# Reading an antibody interface on a DUF2922 protein

The surface this antibody covers runs from a strand, through a loop and along a helix, to the loop beyond, mixing charged, polar and nonpolar side chains. It belongs to a DUF2922 domain-containing protein from Anaerococcus, and the sequence here may be just one domain.

Target: MDNRKLKLYFKDASQNQKSISVDYPKTDYTPDELRSAMDRMLASNVLTTKFGTVTLKDKAELETITKRVLEIV

Starting antibody Fv: VH: QVELVQSGAEVKKPGESLKISCKGSGYTSINDLIGWVRQAPGKGLEWMGEIWPGNSKAEYSPSFQGQVTISADKSISTAYLQWSSLKASDTAMYYCARHNIAAFSIPYWGQGTLVTVSS VL: DIALTQPASVSGSPGQSITISCTGTSSDVGRRLIVSWYQQHPGKAPKLMIYEDSSRSSGVSNRFSGSKSGNTASLTISGLQAEDEADYYCSSLDKDYTHFVFGGGTKLTVL

Backbone model:
């Protein structure tokens, strides 16, 4: 289990946004890696909004959550 | 938890058709792909191709293009690997595998389906 | 496609450290080799041990470590134990990041 998520954001032709989360991402990404993954998602046509399929790459974010247990005794 | 359960072992003759299955359970995401990996007896692992279960769009490694058909039935969370005419050289263990786009690794594997093709 | 070259076999005694190499070529100048490592015991499915060259998969012992220098990735197993006896595969993506390529595998024998 990893506390990182890669979020990939896309838009349909009407500029409505749709995102997906990658659960075990790499610690960092090059532009080529991101473009390849996002281009494959677009070509697959699996992502839709209520107005149709997504057609545009929007952004990518690497999200990391760090937790520190604090003492209460 | 993600689990991949494959159909049982098969013993076939050359020229026969075959369709083996990989049923997924647990959480699934639209960005998950189901792949197939071949391992001939005593040999290494070979990536055959994969499918987007949601739209049944398959992609193949160049050496397997036209040699097999990968398909899916999303209503039962099942992917398939299919031959129209088996050859003795198709004798191998076949694993299904789950990964998602941009993960660049294969964290989930089925238990394998042994296919034996002999006269 | 890229090719990944591994030694056919390696061996070590319990308690020793061993290293398995995986050398690849990029079909394009400037592409980075991104390596994952899989352990396979006889009759079992492969198990992801290392991804992104050096990141351990969940539940994998810290005796397993990965590294990479140039186009050569290495899996190092310290404190070798009998249950480490298995086949080990490196894997990476092709030049377009569209399908996986595996190395030929390395049989690890624990003496």
């Amino acid at each position: 289990m990893d506390n990182r998520k890669l979020k990939l954001y896309f838009k349909d032709a009407s500029q409505n946004q749709k995102s997906i989360s990658v659960d075990y991402p790499k610690t960092d990404y090059t532009p080529d890696e991101l473009r390849s993954a996002m281009d494959r998602m677009l070509a697959s046509n699996v992502l839709t909004t209520k107005f149709g399929t997504v057609t545009l790459k929007d952004k990518a974010e690497l999200e990391t959550i760090t937790k520190r247990v604090l003492e209460i005794v | 938890q993600v689990e991949l359960v494959q159909s049982g072992a098969e013993v076939k003759k050359p020229g026969e058709s075959l369709k083996i299955s990989c049923k997924g359970s647990g959480y699934t995401s639209i960005n998950d792909l189901i792949g197939w990996v071949r391992q001939a007896p005593g040999k290494g692992l070979e990536w055959m191709g994969e499918i987007w279960p949601g739209n049944s769009k398959a992609e193949y490694s160049p050496s397997f293009q036209g040699q097999v058909t990968i398909s899916a039935d999303k209503s039962i969370s099942t992917a398939y690997l299919q031959w129209s005419s088996l050859k003795a050289s198709d004798t191998a263990m076949y694993y299904c595998a789950r990964h998602n786009i941009a993960a660049f690794s294969i964290p989930y594997w089925g238990q394998g389906t042994l296919v034996t093709v002999s006269s | 496609d890229i090719a990944l070259t591994q030694p056919a076999s390696v061996s070590g005694s319990p308690g020793q450290s061993i290293t398995i190499s995986c050398t690849g070529t990029s079909s394009d100048v400037g592409r980075r080799l991104i390596v994952s490592w899989y352990q396979q015991h006889p009759g079992k499915a492969p198990k992801l041990m290392i991804y992104e060259d050096s990141s351990r998969s969940s539940g994998v012992s810290n005796r397993f470590s990965g590294s990479k220098s140039g186009n050569t990735a290495s899996l190092t197993i310290s404190g070798l134990q009998a249950e480490d006896e298995a086949d080990y595969y490196c894997s990476s993506l092709d030049k377009d990041y569209t399908h996986f390529v595996f190395g030929g595998g390395t049989k690890l024998t624990v003496l």

All structures and outcomes here are computed, so statements about binding describe how good an interface is predicted to be, with no experiment behind them.

The prefixes H: and L: mark the antibody's heavy and light chains, and target residues have no prefix. Numbering runs sequentially along each chain, not by an antibody scheme. Each mutant is made from, and compared with, the best design so far, called the incumbent.

## L: tyrosine 97 to phenylalanine

L:Tyr97, in CDR-L3, rests against Glu33 and Ser36 on the target helix. What happens when phenylalanine keeps the ring and omits the hydroxyl?

The mutant ranks lower, and the starting design remains the incumbent. Its placement on the target is too uncertain for contacts to be read, but the hydroxyl plausibly suits this polar part of the helix.

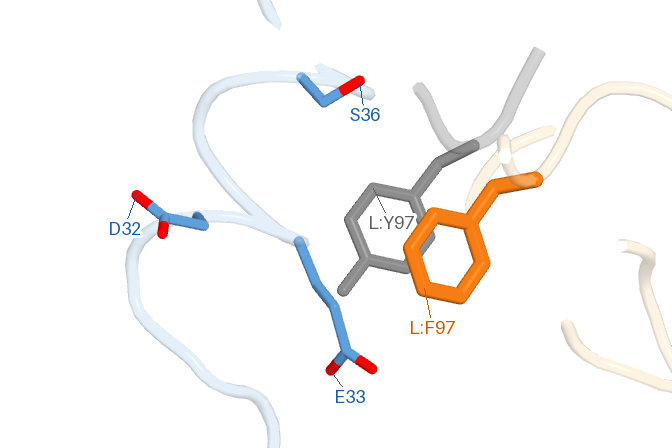
L: tyrosine 97 to phenylalanine, with the old side chain gray, the new one orange, and target residues Asp32, Glu33 and Ser36 blue. The close-ups each come from a single predicted structure, whose polar contacts are dashed; the discussion ignores those that don't recur across predictions.

## H: serine 105 to arginine

H:Ser105, in CDR-H3, makes no consistent contact with the target. How does a long, positively charged arginine fare here?

It is predicted to boost binding greatly, and the mutant becomes the incumbent. H:Arg105 lies against Tyr24 and hydrogen-bonds to its backbone, probably spanning a gap that serine cannot. Elsewhere, H:Ile30 gains contact with Ile20, H:Trp52 with Arg40, and H:Lys57 with Ser44.

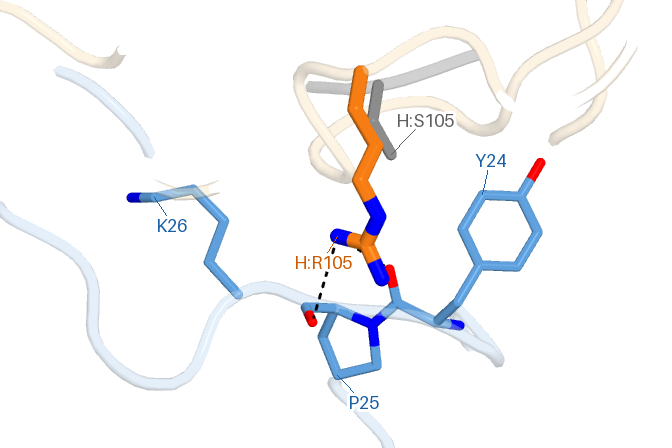
H: serine 105 to arginine, with target residues Tyr24, Pro25 and Lys26.

## H: histidine 99 to serine

H:His99, in CDR-H3, only grazes Tyr24. Does exchanging its ring for a small serine matter?

The ranking is essentially unchanged, so the incumbent keeps histidine. Serine also just brushes Tyr24, while some contacts shift elsewhere. This side chain seems to contribute little to the interface.

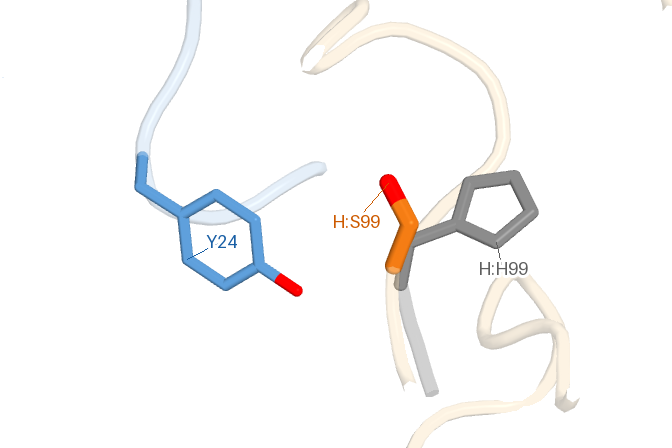
H: histidine 99 to serine, with target residue Tyr24.

## H: alanine 102 to tyrosine

H:Ala102, in CDR-H3, hydrogen-bonds to Tyr29 through its own backbone. What follows when its methyl group grows into a tyrosine side chain?

This mutant ranks higher and takes over as incumbent. H:Tyr102 keeps the backbone bond and nestles among Leu6, Leu8 and Val22 on the strands and Leu34, Ala37, Met38 and Met41 on the helix. Filling this hydrophobic pocket likely outweighs the contacts lost elsewhere with Ile20 and Arg40.

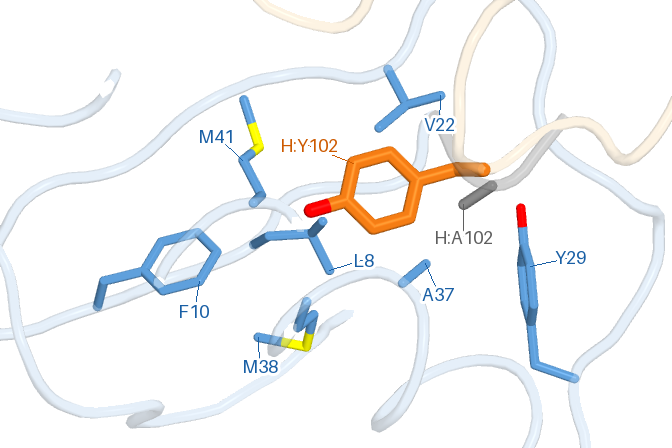
H: alanine 102 to tyrosine, with target residues including Leu8, Val22, Tyr29, Met38 and Met41.

## H: asparagine 100 to arginine

In the incumbent's CDR-H3, H:Asn100 touches Tyr24 and hydrogen-bonds to it through the antibody backbone. What does arginine do at this position?

The substitution is predicted to diminish binding sharply and is dropped. No reliable bound arrangement emerges. One possibility is that a long, charged side chain cannot fit where CDR-H3 runs close to the target loop.

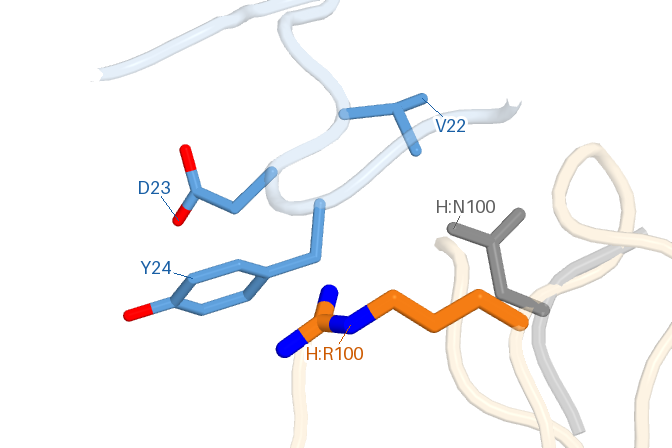
H: asparagine 100 to arginine, with target residues Val22, Asp23 and Tyr24.

## L: tyrosine 97 to lysine

L:Tyr97 now lies against Asp32, Glu33 and Ser36. How does a flexible, positive lysine compare with the ring on this acidic patch?

It ranks far lower, so tyrosine stays. The mutant cannot be placed with confidence, despite the complementary charge. Together with the phenylalanine result, this suggests that the site favors both a flat ring and a polar hydroxyl.

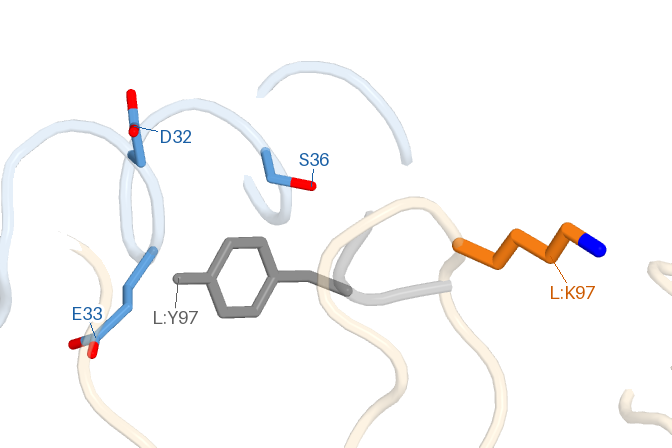
L: tyrosine 97 to lysine, overlaid on the incumbent's pose beside target residues Asp32, Glu33 and Ser36.

## H: tryptophan 52 to threonine

H:Trp52, in CDR-H2, covers Met41, Ser44 and Val46, where the helix gives way to a loop. What is the effect of a compact, branched threonine?

Predicted binding is greatly diminished, and the incumbent stands. The modelled complex is too doubtful to show new contacts, but threonine presumably cannot cover the largely nonpolar surface that the broad indole ring spans.

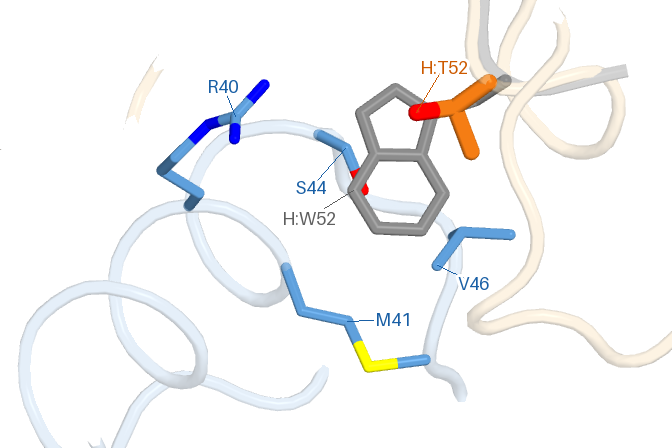
H: tryptophan 52 to threonine, overlaid on the incumbent's pose beside target residues Arg40, Met41, Ser44 and Val46.

## L: isoleucine 34 to aspartate

L:Ile34, in CDR-L1, sits against Glu33. What happens when this nonpolar residue becomes a negatively charged aspartate?

The substitution is predicted to boost binding and is carried forward. L:Asp34 forms a salt bridge with Lys26, which apparently outweighs having the like charge of Glu33 nearby. Meanwhile, L:Arg32 loses both an unfavorable approach to Lys26 and a salt bridge with Asp28, and H:Tyr102 loses contact with Leu34.

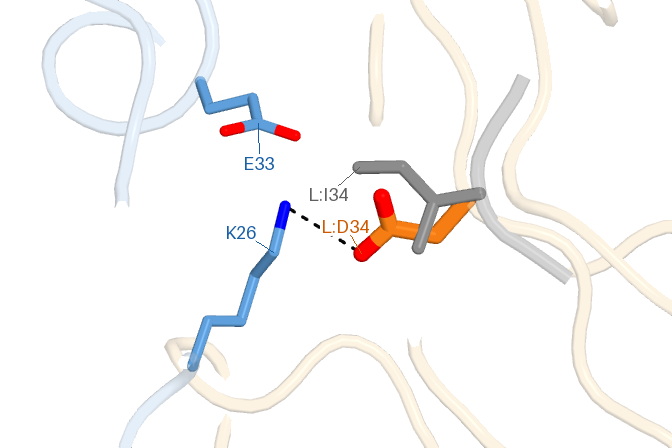
L: isoleucine 34 to aspartate, with target residues Lys26 and Glu33.

## H: isoleucine 101 to phenylalanine

H:Ile101, in CDR-H3, leans on Arg40. How does a larger, aromatic phenylalanine fare against the helix?

The mutant ranks far below the incumbent and is set aside. H:Phe101 touches Ala37 and Met41 as well as Arg40, while H:Ile30 loses contact with Met41. These contacts alone do not explain so large a drop, though the rigid ring may crowd its neighbors.

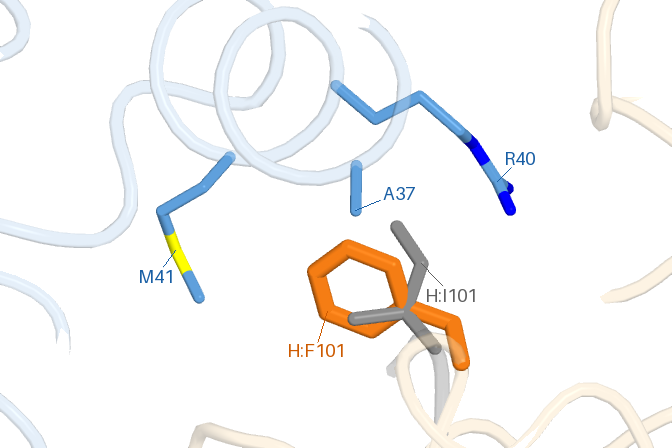
H: isoleucine 101 to phenylalanine, with target residues Ala37, Arg40 and Met41.

## H: tyrosine 102 to leucine

H:Tyr102 occupies the pocket lined by Leu6, Leu8, Val22, Ala37, Met38 and Met41, with its backbone bonded to Tyr29. What changes with a smaller, purely nonpolar leucine?

Leucine ranks much lower, and tyrosine is retained. H:Leu102 keeps the backbone bond and touches Leu6, Leu8, Tyr29, Leu34 and Ala37, but misses Val22, Met38 and Met41. H:Ile30 also parts from Met41 and Val46. As with alanine, the likely shortcoming is too little reach to fill the pocket.

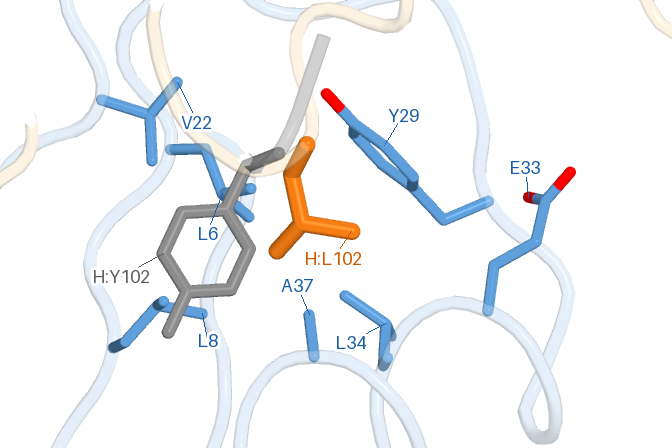
H: tyrosine 102 to leucine, with target residues including Leu6, Leu8, Tyr29, Leu34 and Ala37.

## H: asparagine 100 to histidine

In the present incumbent, H:Asn100 hydrogen-bonds to the backbone of Asp23. How does histidine, which carries its hydrogen-bonding groups on a ring, compare?

A large loss of binding is predicted, so asparagine remains. Histidine only skims Val22 and Asp23, the bond to Asp23 disappears, and H:Arg105 loses its bond to the Tyr24 backbone. Since arginine also ranks far lower here, the position probably needs a compact polar residue.

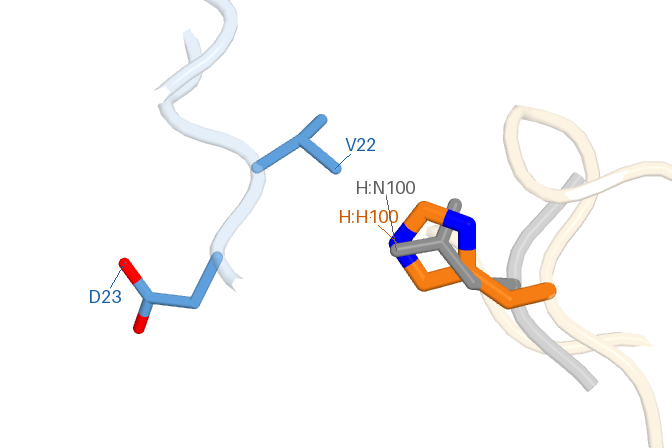
H: asparagine 100 to histidine, with target residues Val22 and Asp23.

## H: glutamate 59 to aspartate

H:Glu59, in CDR-H2, forms a salt bridge with Arg40. Does shortening it to aspartate make a difference?

The two designs rank about level, and the incumbent keeps glutamate. H:Asp59 still pairs with Arg40, suggesting that either length can deliver the charge. Elsewhere, H:Tyr102 regains Leu34 and H:Lys57 loses its bond to the Ala43 backbone.

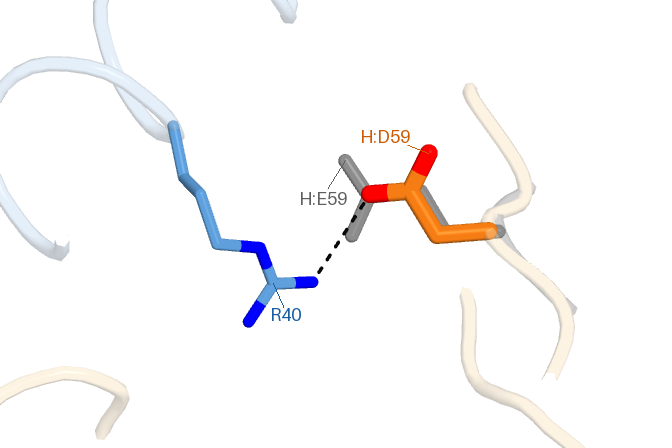
H: glutamate 59 to aspartate, with target residue Arg40.

## L: aspartate 96 to glutamate

L:Asp96, in CDR-L3, makes only glancing contact with Ser36. What comes of lengthening it to glutamate?

Predicted binding holds steady, and the substitution is not adopted. L:Glu96 hydrogen-bonds to Ser36, and L:Thr98 to Arg40. These bonds use the antibody's backbone, which may be why the choice of acidic side chain matters little.

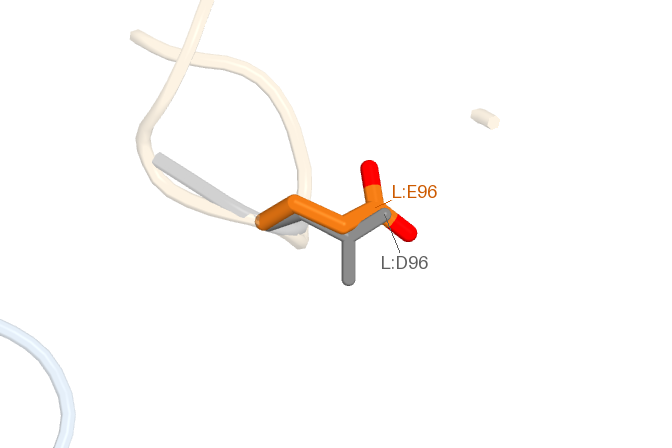
L: aspartate 96 to glutamate, with no target residue near enough to be drawn.

## H: glutamate 50 to tyrosine

H:Glu50, in CDR-H2, joins H:Glu59 in pairing with Arg40. What happens when an uncharged, aromatic tyrosine takes its place?

The mutant ranks lower, leaving the incumbent in place. H:Tyr50 scarcely meets Arg40, and the salt bridge from H:Glu59 vanishes too. New contacts elsewhere, including a salt bridge between L:Arg32 and Asp32, apparently do not make up for the lost charge pairing.

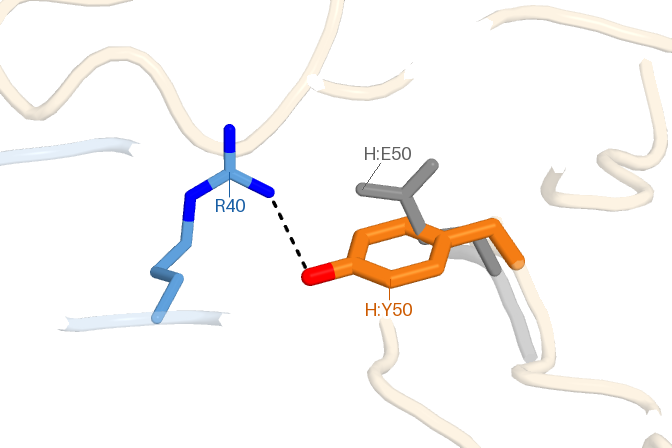
H: glutamate 50 to tyrosine, with target residue Arg40.

## L: glutamate 52 to aspartate

L:Glu52, in CDR-L2, lies against Lys26 and hydrogen-bonds to both the backbone and side chain of Thr27. How does the shorter aspartate fare?

It ranks about the same, so glutamate stays. L:Asp52 keeps the Lys26 contact and the bond to the Thr27 backbone. The lost side-chain bond may be dispensable, or offset by a new bond from L:Arg32 to the Asp28 backbone.

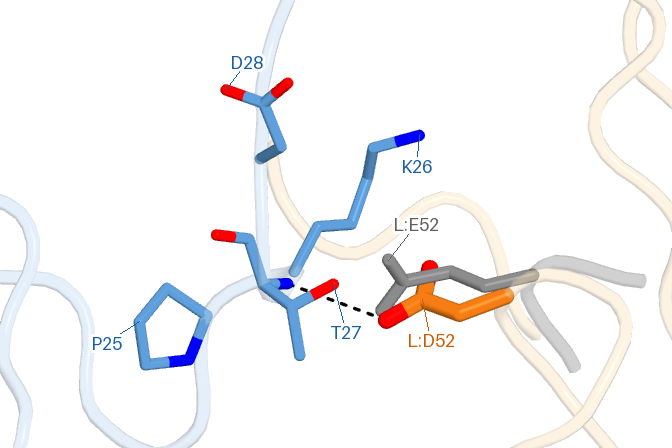
L: glutamate 52 to aspartate, with target residues Pro25, Lys26, Thr27 and Asp28.

## The final design and what the target favors

The best design carries H: serine 105 to arginine, H: alanine 102 to tyrosine and L: isoleucine 34 to aspartate. It ranks far higher than the start, and its interface is predicted with confidence.

Final Fv: VH: QVELVQSGAEVKKPGESLKISCKGSGYTSINDLIGWVRQAPGKGLEWMGEIWPGNSKAEYSPSFQGQVTISADKSISTAYLQWSSLKASDTAMYYCARHNIYAFRIPYWGQGTLVTVSS VL: DIALTQPASVSGSPGQSITISCTGTSSDVGRRLDVSWYQQHPGKAPKLMIYEDSSRSSGVSNRFSGSKSGNTASLTISGLQAEDEADYYCSSLDKDYTHFVFGGGTKLTVL

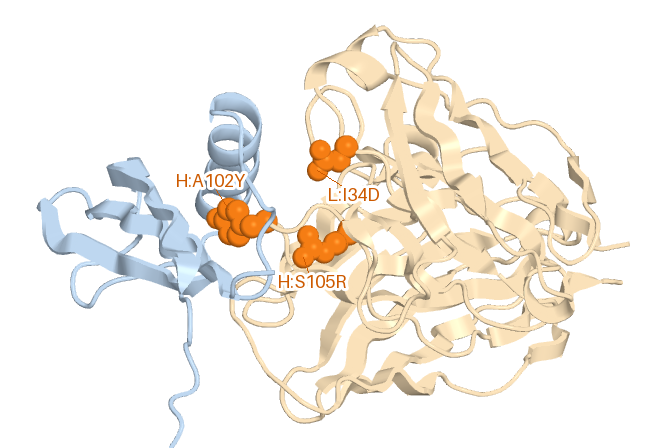
The whole final complex, with the target pale blue, the binder pale orange and the side chains that differ from the start as orange spheres.

The predictions favor a tyrosine at H:102 that fills the hydrophobic pocket between strands and helix, and an arginine at H:105 long enough to reach the Tyr24 backbone. Along the helix, they favor the broad rings of H:Trp52 and L:Tyr97, the latter with its hydroxyl. They also favor acids facing the target's positive charges, at L:34 for Lys26 and at H:50 and H:59 for Arg40.

Either acid serves about equally at H:59, L:52 and L:96, and H:99 accepts serine. Predicted binding is best preserved by avoiding smaller residues at H:52 and H:102, bulkier replacements for H:Asn100 and H:Ile101, lysine or phenylalanine at L:97, and a neutral ring in place of the acid at H:50.